The target is a monooxygenase: MSSTEEQAFDYVGIALGRSVEGDALAEALAEGEGVELVPQASYWEVKARGRLRLDFEELSEATGLDVDSELIQVLMSTYYGRMVNTDEAILLFHDPLEAMEYM

The starting antibody Fv, numbered sequentially along each chain, is: VH: QVQLQESGPGLVAPSQSLSITCTVSGFSLTSNYVNWVRQPPGKGLEWLGMIFSKGQTYYNSALKSRLSISKDNSKSQVFLKMNSLHTDDTARYYCARYKDASLDYWGQGTTLTVSS VL: DIVLTQSPASLSASVGETVTITCRASGNLYNYVAWYQQKQGKSPQLLVYSAALLADGVPSRFSGSGSGTQYSLKINSLQPEDFGSYYCQHVSDGSLTFGGGTKLEIK

Predicted complex (target, then binder):
Amino acid sequence: MSSTEEQAFDYVGIALGRSVEGDALAEALAEGEGVELVPQASYWEVKARGRLRLDFEELSEATGLDVDSELIQVLMSTYYGRMVNTDEAILLFHDPLEAMEYM
Amino acid sequence: QVQLQESGPGLVAPSQSLSITCTVSGFSLTSNYVNWVRQPPGKGLEWLGMIFSKGQTYYNSALKSRLSISKDNSKSQVFLKMNSLHTDDTARYYCARYKDASLDYWGQGTTLTVSS
Amino acid sequence: DIVLTQSPASLSASVGETVTITCRASGNLYNYVAWYQQKQGKSPQLLVYSAALLADGVPSRFSGSGSGTQYSLKINSLQPEDFGSYYCQHVSDGSLTFGGGTKLEIK
């Protein structure tokens, strides 16, 4: 096996339950550059390398929902990465120091 | 091309202060972090501190009382100041860029000798 | 603060051999581990980050592994240009720590 094997330790992501709202959020997030949408049996996995931004205003416009931190947390079953909750967005960072700049 | 280059006084007397400048190119200090590391002759690497893109600083706790890191974003320069020098501060001083929990680019280093 | 202990402190090996250098930590590093090579008289150069990812331009004979409190750097098929010192490094809580180093001499 050549040097092409890669361990993807630097991904961050969330699991969104399948529902009308969860599907809409997953599809909206998948339009973002570098965002991957991975279908699973009972949820969507939404992931990106290094960081993922769940912007409330952008998601609200894209889905027609009133997206905020509480809606996302109701629909999200789990996440991986370092989560920061702000007034405008939920942010996920792989890097420990980048998350610190928001704290 | 990412580059960092240190410049400093070379020789300083004990009890005086050190000022070393790190000049960077190929990246912006407004979106990157820079670290200072030193290496005494024949010894290992010792982290001194870092400055974040927004200007927050963190220091090696053993040296914090004598260290100050600052920067000038418009000149692409990071500054290390160290007070109350003694001969144990003789070392090669490096600046290095932080990325992905590591230091991906290093300067060539500048040697400081503390001697009477 | 996390303490990193490297072993061995020094070793000698022949060209073509495989060597392994170990970094042990006083607490979980969560794979935030980097490895550096420093040739005599030169600046350190990044080899591995995030425990197992190779930096650009690093030969595939280098590999990193580990989890939790123990991490390793492996050099397969040792070449003459691999001699020098090797350091592990961790970052957390606004601090950065190096291991004590391992000096590799080629016979």

All structures and changes in binding described here are predictions from a computational model, not measurements.

## Heavy-chain Y33F + F52H

What happens when heavy-chain Y33F + F52H alters two aromatic side chains? The mutant ranks far lower than the starting design. Both original rings rest against target L97 and E101, and heavy-chain Y33 also hydrogen-bonds to that glutamate. Losing the hydroxyl and making the other ring more polar may weaken this patch, but the mutant cannot be placed reliably, so its contacts are unknown.

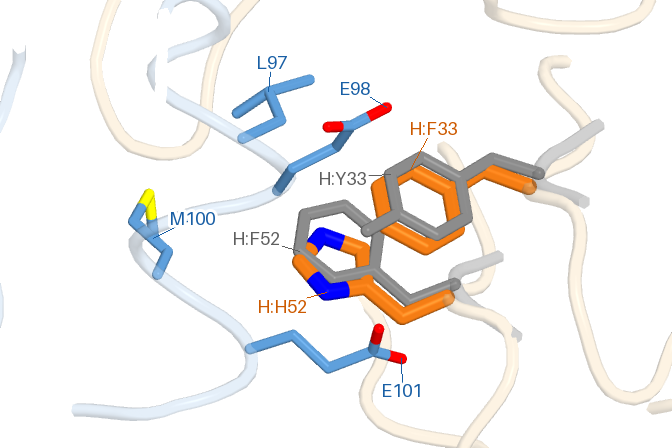
Heavy-chain Y33F + F52H, with old side chains in gray, new ones in orange, and target L97, E98, M100 and E101 in blue. These views use one predicted model apiece and draw its polar contacts as dashes; a bond that most other predictions lack is treated as absent in the text.

## Heavy-chain Y33K + Q56R

How does adding positive charge through heavy-chain Y33K + Q56R affect the design? Predicted binding is improved, and this mutant becomes the template, the best design so far, on which further changes are made. The lysine still lies against target L97 and E101, but replaces the tyrosine's hydrogen bond with salt bridges to E98 and E101. The arginine hydrogen-bonds to the backbone of target M103, whereas the glutamine only grazed E101. Matching the target's negative charge probably helps, although heavy-chain K54 loses its hold on target E101.

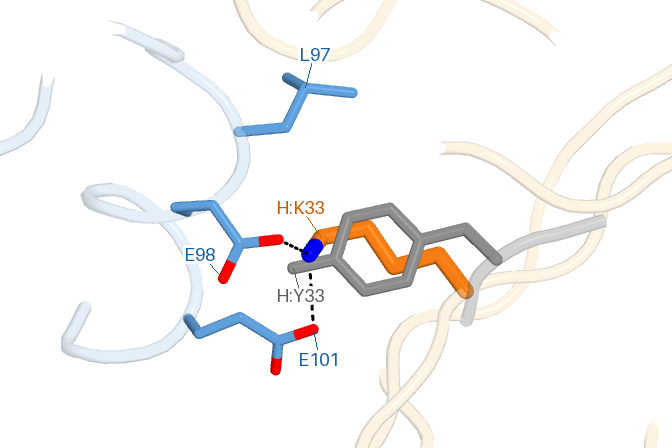
Heavy-chain Y33K beside target L97, E98 and E101.

## Heavy-chain K33F + light-chain N31G

What does heavy-chain K33F + light-chain N31G do? Computed binding goes down. Phenylalanine touches target L97, E98 and E101 but cannot form the lysine's salt bridges, while glycine gives up the asparagine's contact with target F9. Either loss could be responsible.

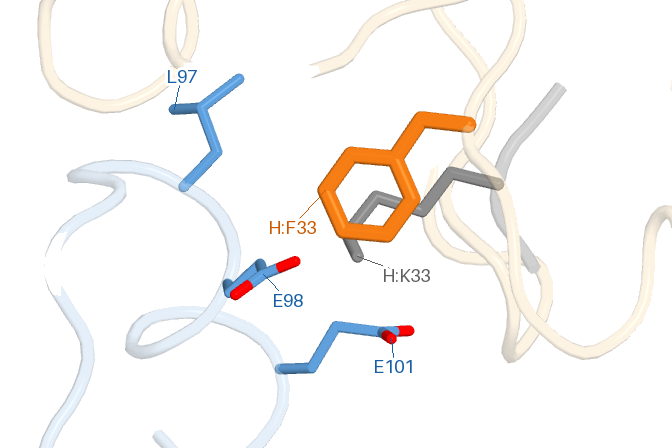
Heavy-chain K33F with target L97, E98 and E101.

## Light-chain Y30E

Does light-chain Y30E make a difference? Predicted binding is essentially unchanged, so the template stays as it is. The tyrosine has no stable contact with the target, while the glutamate forms a salt bridge with target R82. The cost of drawing these charges out of water may cancel their attraction.

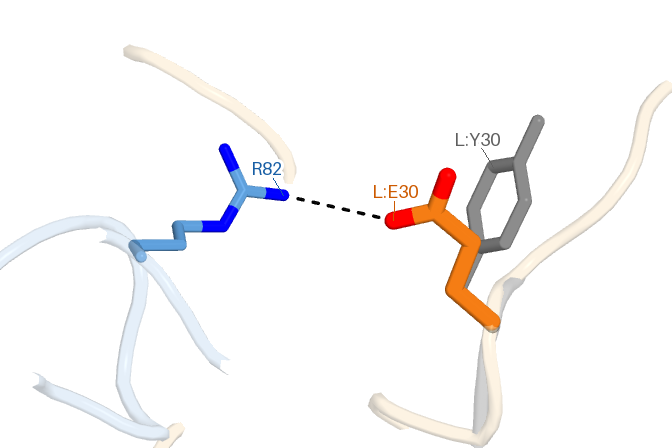
Light-chain Y30E and target R82.

## Heavy-chain F52L + light-chain Y30E + Y32L

What about heavy-chain F52L + light-chain Y30E + Y32L? This mutant ranks higher and becomes the template. Heavy-chain L52 keeps the former ring's contacts with target M100 and E101 but lets go of L97. Light-chain L32 still sits against target H94 and P96, without the tyrosine's hydrogen bond to the H94 backbone, and light-chain E30 again pairs with target R82. Since that glutamate alone is neutral, the leucines probably contribute, perhaps through an easier fit, though neither is tested separately.

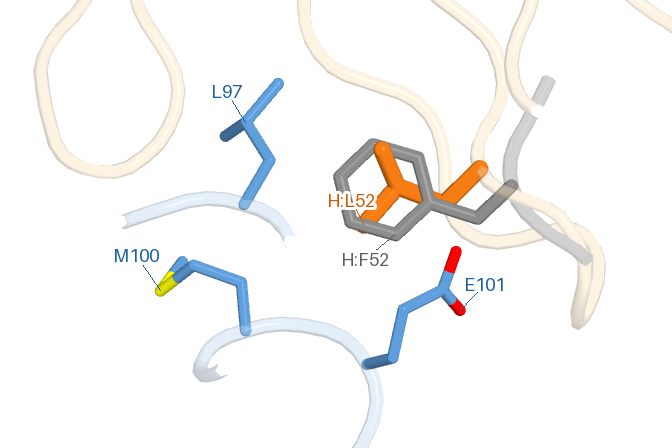
Heavy-chain F52L near target L97, M100 and E101.

## Heavy-chain Y98M + light-chain L53W + V91T

How does heavy-chain Y98M + light-chain L53W + V91T fare? Predicted affinity is much lower. In the template, heavy-chain Y98 hydrogen-bonds to target D95 and leans on L97, light-chain V91 meets target P96 and L97, and light-chain L53 only brushes target D10 and R49. The mutant has no dependable pose, so disrupted packing around target L97 is only a possible cause.

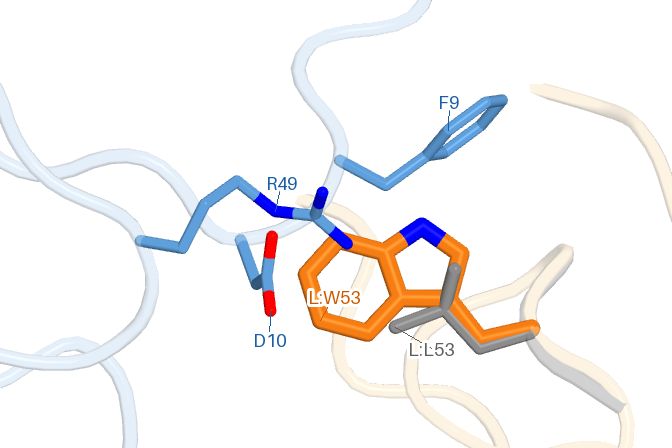
Light-chain L53W overlaid on the template's pose, with target F9, D10 and R49.

## Heavy-chain Y98K

What if heavy-chain Y98K puts a positive charge near target D95? Computed binding goes down sharply. Lysine could in principle pair with the aspartate, but no reliable structure emerges to show its contacts. The tyrosine in this CDR-H3 position seems hard to replace, probably because it both hydrogen-bonds to target D95 and packs against D95 and L97.

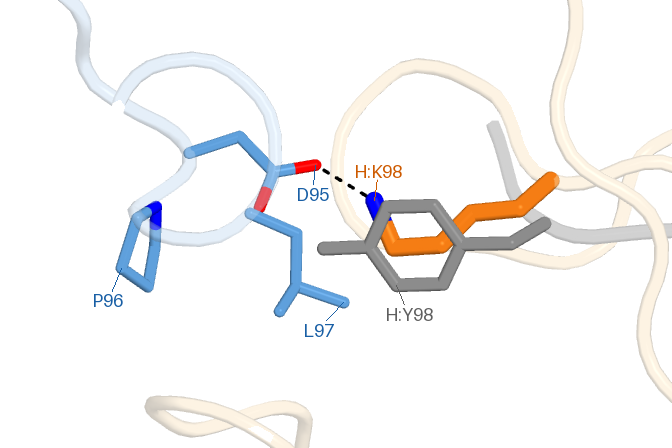
Heavy-chain Y98K with target D95, P96 and L97.

## Heavy-chain K33F

What does heavy-chain K33F do by itself? The mutant is predicted to bind more weakly. The ring preserves packing with target L97 and E101, but the salt bridges to E98 and E101 disappear, and neighboring CDR-H2 contacts with target M100 and M103 also slip. This single change suggests that the site rewards positive charge over hydrophobic bulk.

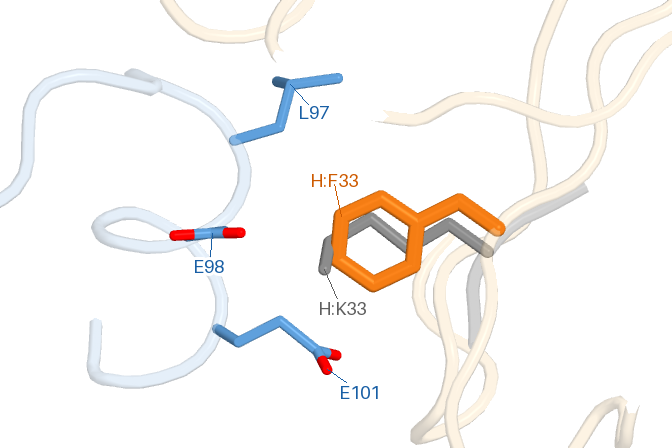
Heavy-chain K33F next to target L97, E98 and E101.

## Light-chain N31I + L32I

How does CDR-L1 respond to light-chain N31I + L32I? Predicted binding is reduced. Light-chain I31 touches target A8, F9 and H94 but lacks the asparagine's hydrogen bond to the F9 backbone. Light-chain I32, which branches closer to its backbone than leucine does, keeps target P96 and loses H94. The added nonpolar contact apparently fails to cover these losses.

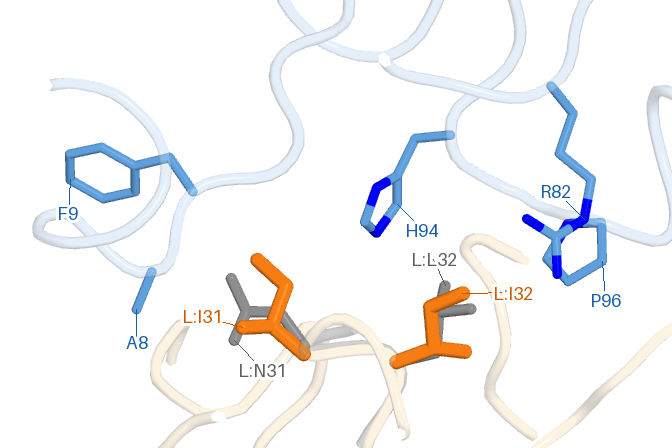
Light-chain N31I + L32I with target A8, F9, R82, H94 and P96.

## Heavy-chain A101D

Where does heavy-chain A101D rank? It comes out about level with the template and is not kept. The aspartate retains the alanine's backbone hydrogen bond to target D95 and adds a hydrogen bond to H94. Placing a negative charge near the target's aspartate may offset that gain.

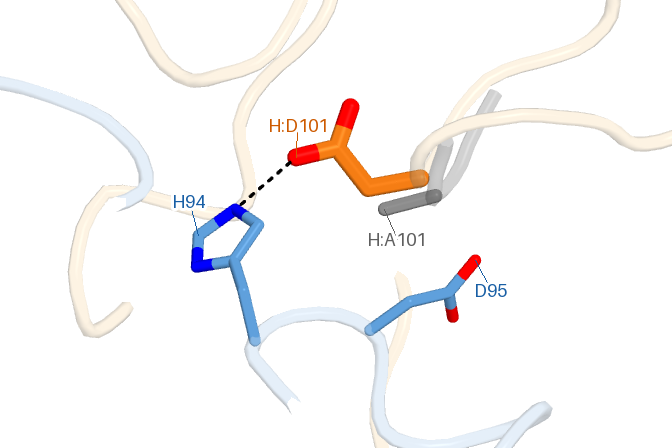
Heavy-chain A101D beside target H94 and D95.

## Heavy-chain K33Y + light-chain E30D

What follows from heavy-chain K33Y + light-chain E30D? Predicted affinity is lower. The restored tyrosine offers a hydrogen bond to target E101 in place of the salt bridges to E98 and E101. The aspartate, one carbon shorter than glutamate, scarcely reaches target R82. Both changes remove charge pairing, so both may contribute.

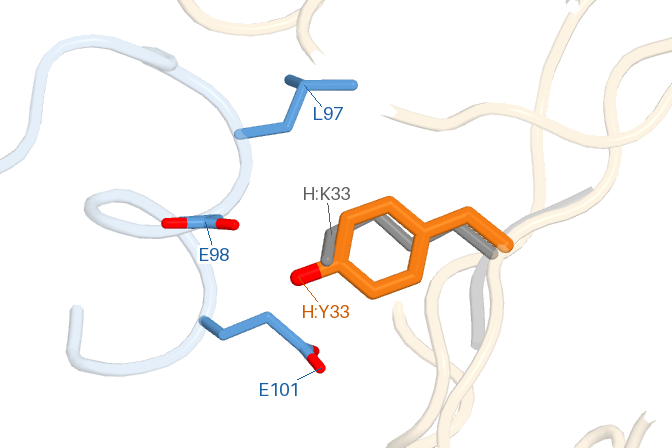
Heavy-chain K33Y with target L97, E98 and E101.

## Heavy-chain K33R + light-chain L32E

How does heavy-chain K33R + light-chain L32E compare with the template? It ranks far lower. Arginine keeps the salt bridge to target E101 but not to E98. Light-chain E32 trades packing against target H94 and P96 for a hydrogen bond to H94 and a salt bridge to R82, while light-chain E30 and D93 lose their own bridges to that arginine. The new acid may simply compete with its neighbors at the expense of useful nonpolar contact.

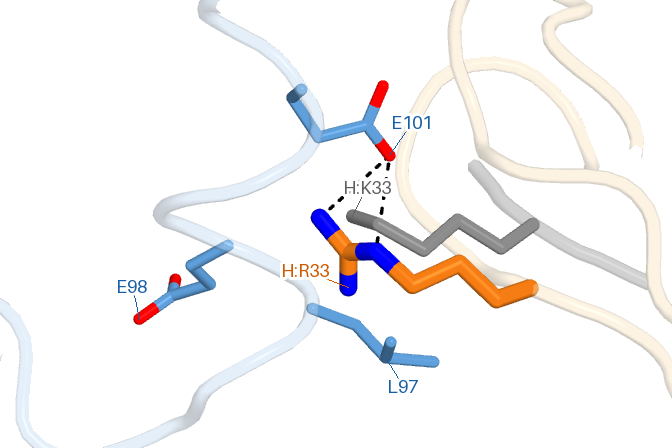
Heavy-chain K33R near target L97, E98 and E101.

## Heavy-chain S53E

What is the effect of heavy-chain S53E? Computed binding goes down. Serine hydrogen-bonds to target E101 through both backbone and side chain. Glutamate keeps the backbone bond but brings two negative charges together. Repulsion is the likely problem, and target E101 also loses its salt bridge with heavy-chain K33 and its bond to the heavy-chain K54 backbone.

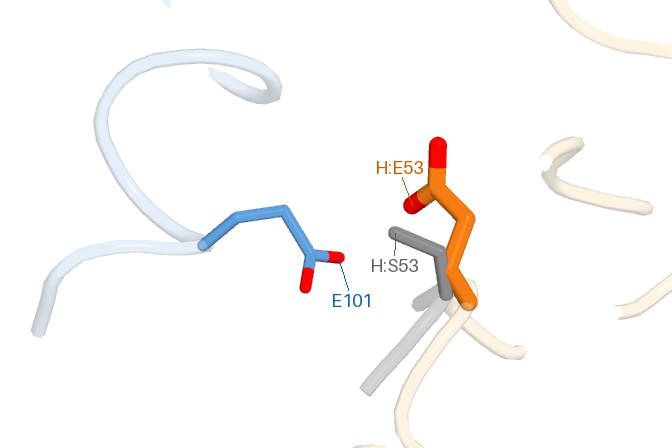
Heavy-chain S53E and target E101.

## Heavy-chain A101T

What happens with heavy-chain A101T? The mutant is predicted to bind more tightly and takes over as the template. Threonine preserves the backbone hydrogen bond to target D95 and now also nestles against that residue. A slightly larger, uncharged side chain seems to fill space that alanine leaves open.

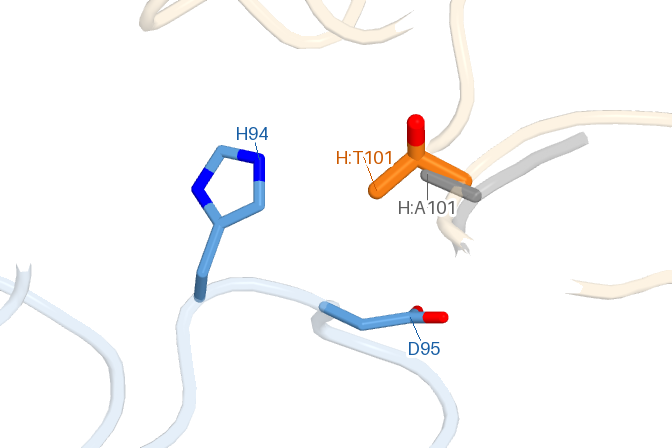
Heavy-chain A101T beside target H94 and D95.

## Light-chain L53F + S92Q + G94P

How does light-chain L53F + S92Q + G94P turn out? Predicted binding is reduced. Phenylalanine adds target F9 to the leucine's contact with D10, while the other two positions only skim the target before and after. However, light-chain A51 loses target F9, and light-chain V91 loses target P96 and L97. These indirect losses may outweigh the gain.

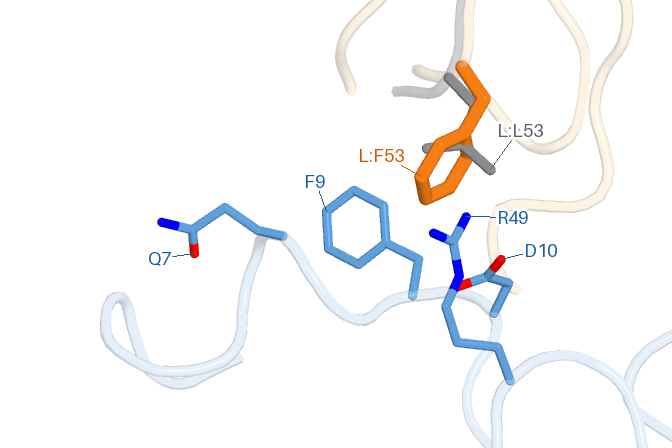
Light-chain L53F with target Q7, F9, D10 and R49.

## Heavy-chain K33F + light-chain N31G + A51V

What comes of heavy-chain K33F + light-chain N31G + A51V? The combination ranks lower. Valine touches target F9 just as alanine does, but glycine again loses contact with that residue, and the new phenylalanine forfeits the salt bridges to target E98 and E101. The heavy-chain change, unfavorable alone, probably explains at least part of the drop.

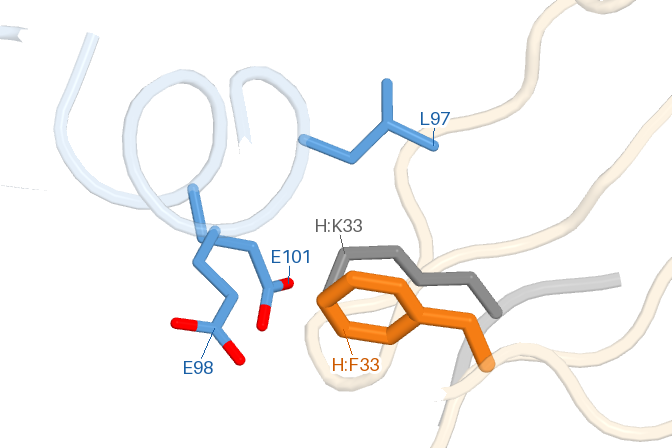
Heavy-chain K33F alongside target L97, E98 and E101.

## Heavy-chain L52D + light-chain S92A + D93L

What does heavy-chain L52D + light-chain S92A + D93L bring? Predicted affinity is far lower. Heavy-chain D52 gives up packing with target M100 and E101 and sets a like charge beside the latter. Light-chain L93 touches target R82, P96 and M100 but cannot keep the aspartate's salt bridge to R82, while light-chain position 92 stays marginal. Repulsion and lost charge pairing plausibly act together.

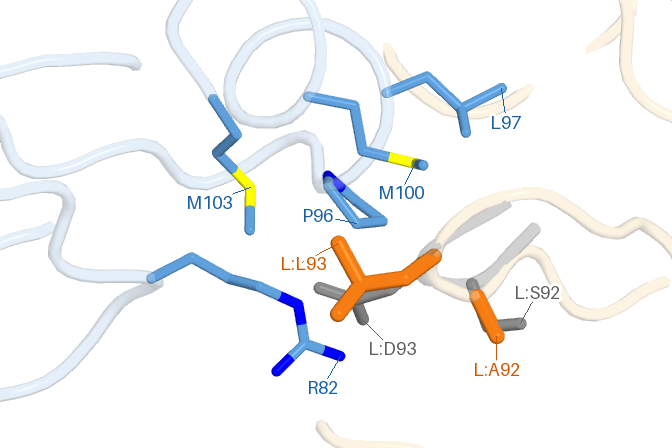
Light-chain S92A + D93L with target R82, P96, L97, M100 and M103.

## What does this target want from a binder?

The best design carries heavy-chain Y33K + F52L + Q56R + A101T and light-chain Y30E + Y32L. It ranks far higher than the start, and its interface is predicted with confidence.

Its sequence is: VH: QVQLQESGPGLVAPSQSLSITCTVSGFSLTSNKVNWVRQPPGKGLEWLGMILSKGRTYYNSALKSRLSISKDNSKSQVFLKMNSLHTDDTARYYCARYKDTSLDYWGQGTTLTVSS VL: DIVLTQSPASLSASVGETVTITCRASGNLENLVAWYQQKQGKSPQLLVYSAALLADGVPSRFSGSGSGTQYSLKINSLQPEDFGSYYCQHVSDGSLTFGGGTKLEIK

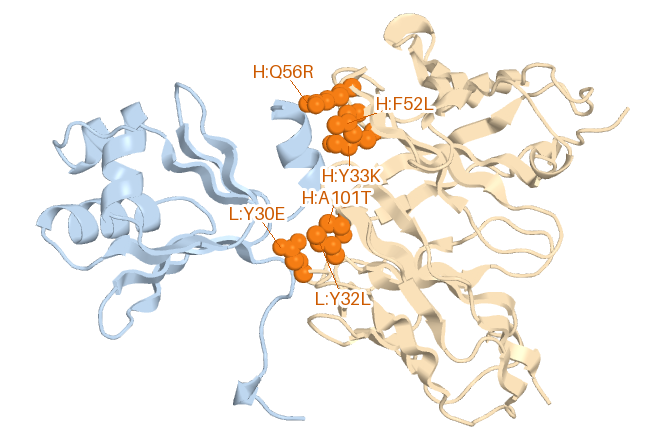
The whole final complex, with the target in pale blue, the binder in pale orange, and side chains that differ from the start as orange spheres.

Around target E98 and E101, the predictions favor positive charge and hydrogen-bond donors, supplied by heavy-chain K33 and S53, with heavy-chain R56 reaching the nearby backbone of target M103. Target P96, L97 and M100 suit nonpolar partners: heavy-chain M50, L52 and Y58, and light-chain L32 and V91. At target D95, the preferred partners are heavy-chain Y98, with its ring and hydroxyl, and the small, neutral heavy-chain T101. Light-chain N31 meets target F9, and the acidic light-chain E30 and D93 pair with target R82.

The predictions argue against acids at heavy-chain positions 52 and 53, aromatic rings in place of heavy-chain K33, and replacing heavy-chain Y98. Less certainly, since the changes come in combinations, they disfavor losing light-chain N31 or crowding another acid around target R82. An added salt bridge or hydrogen bond does not by itself guarantee tighter predicted binding.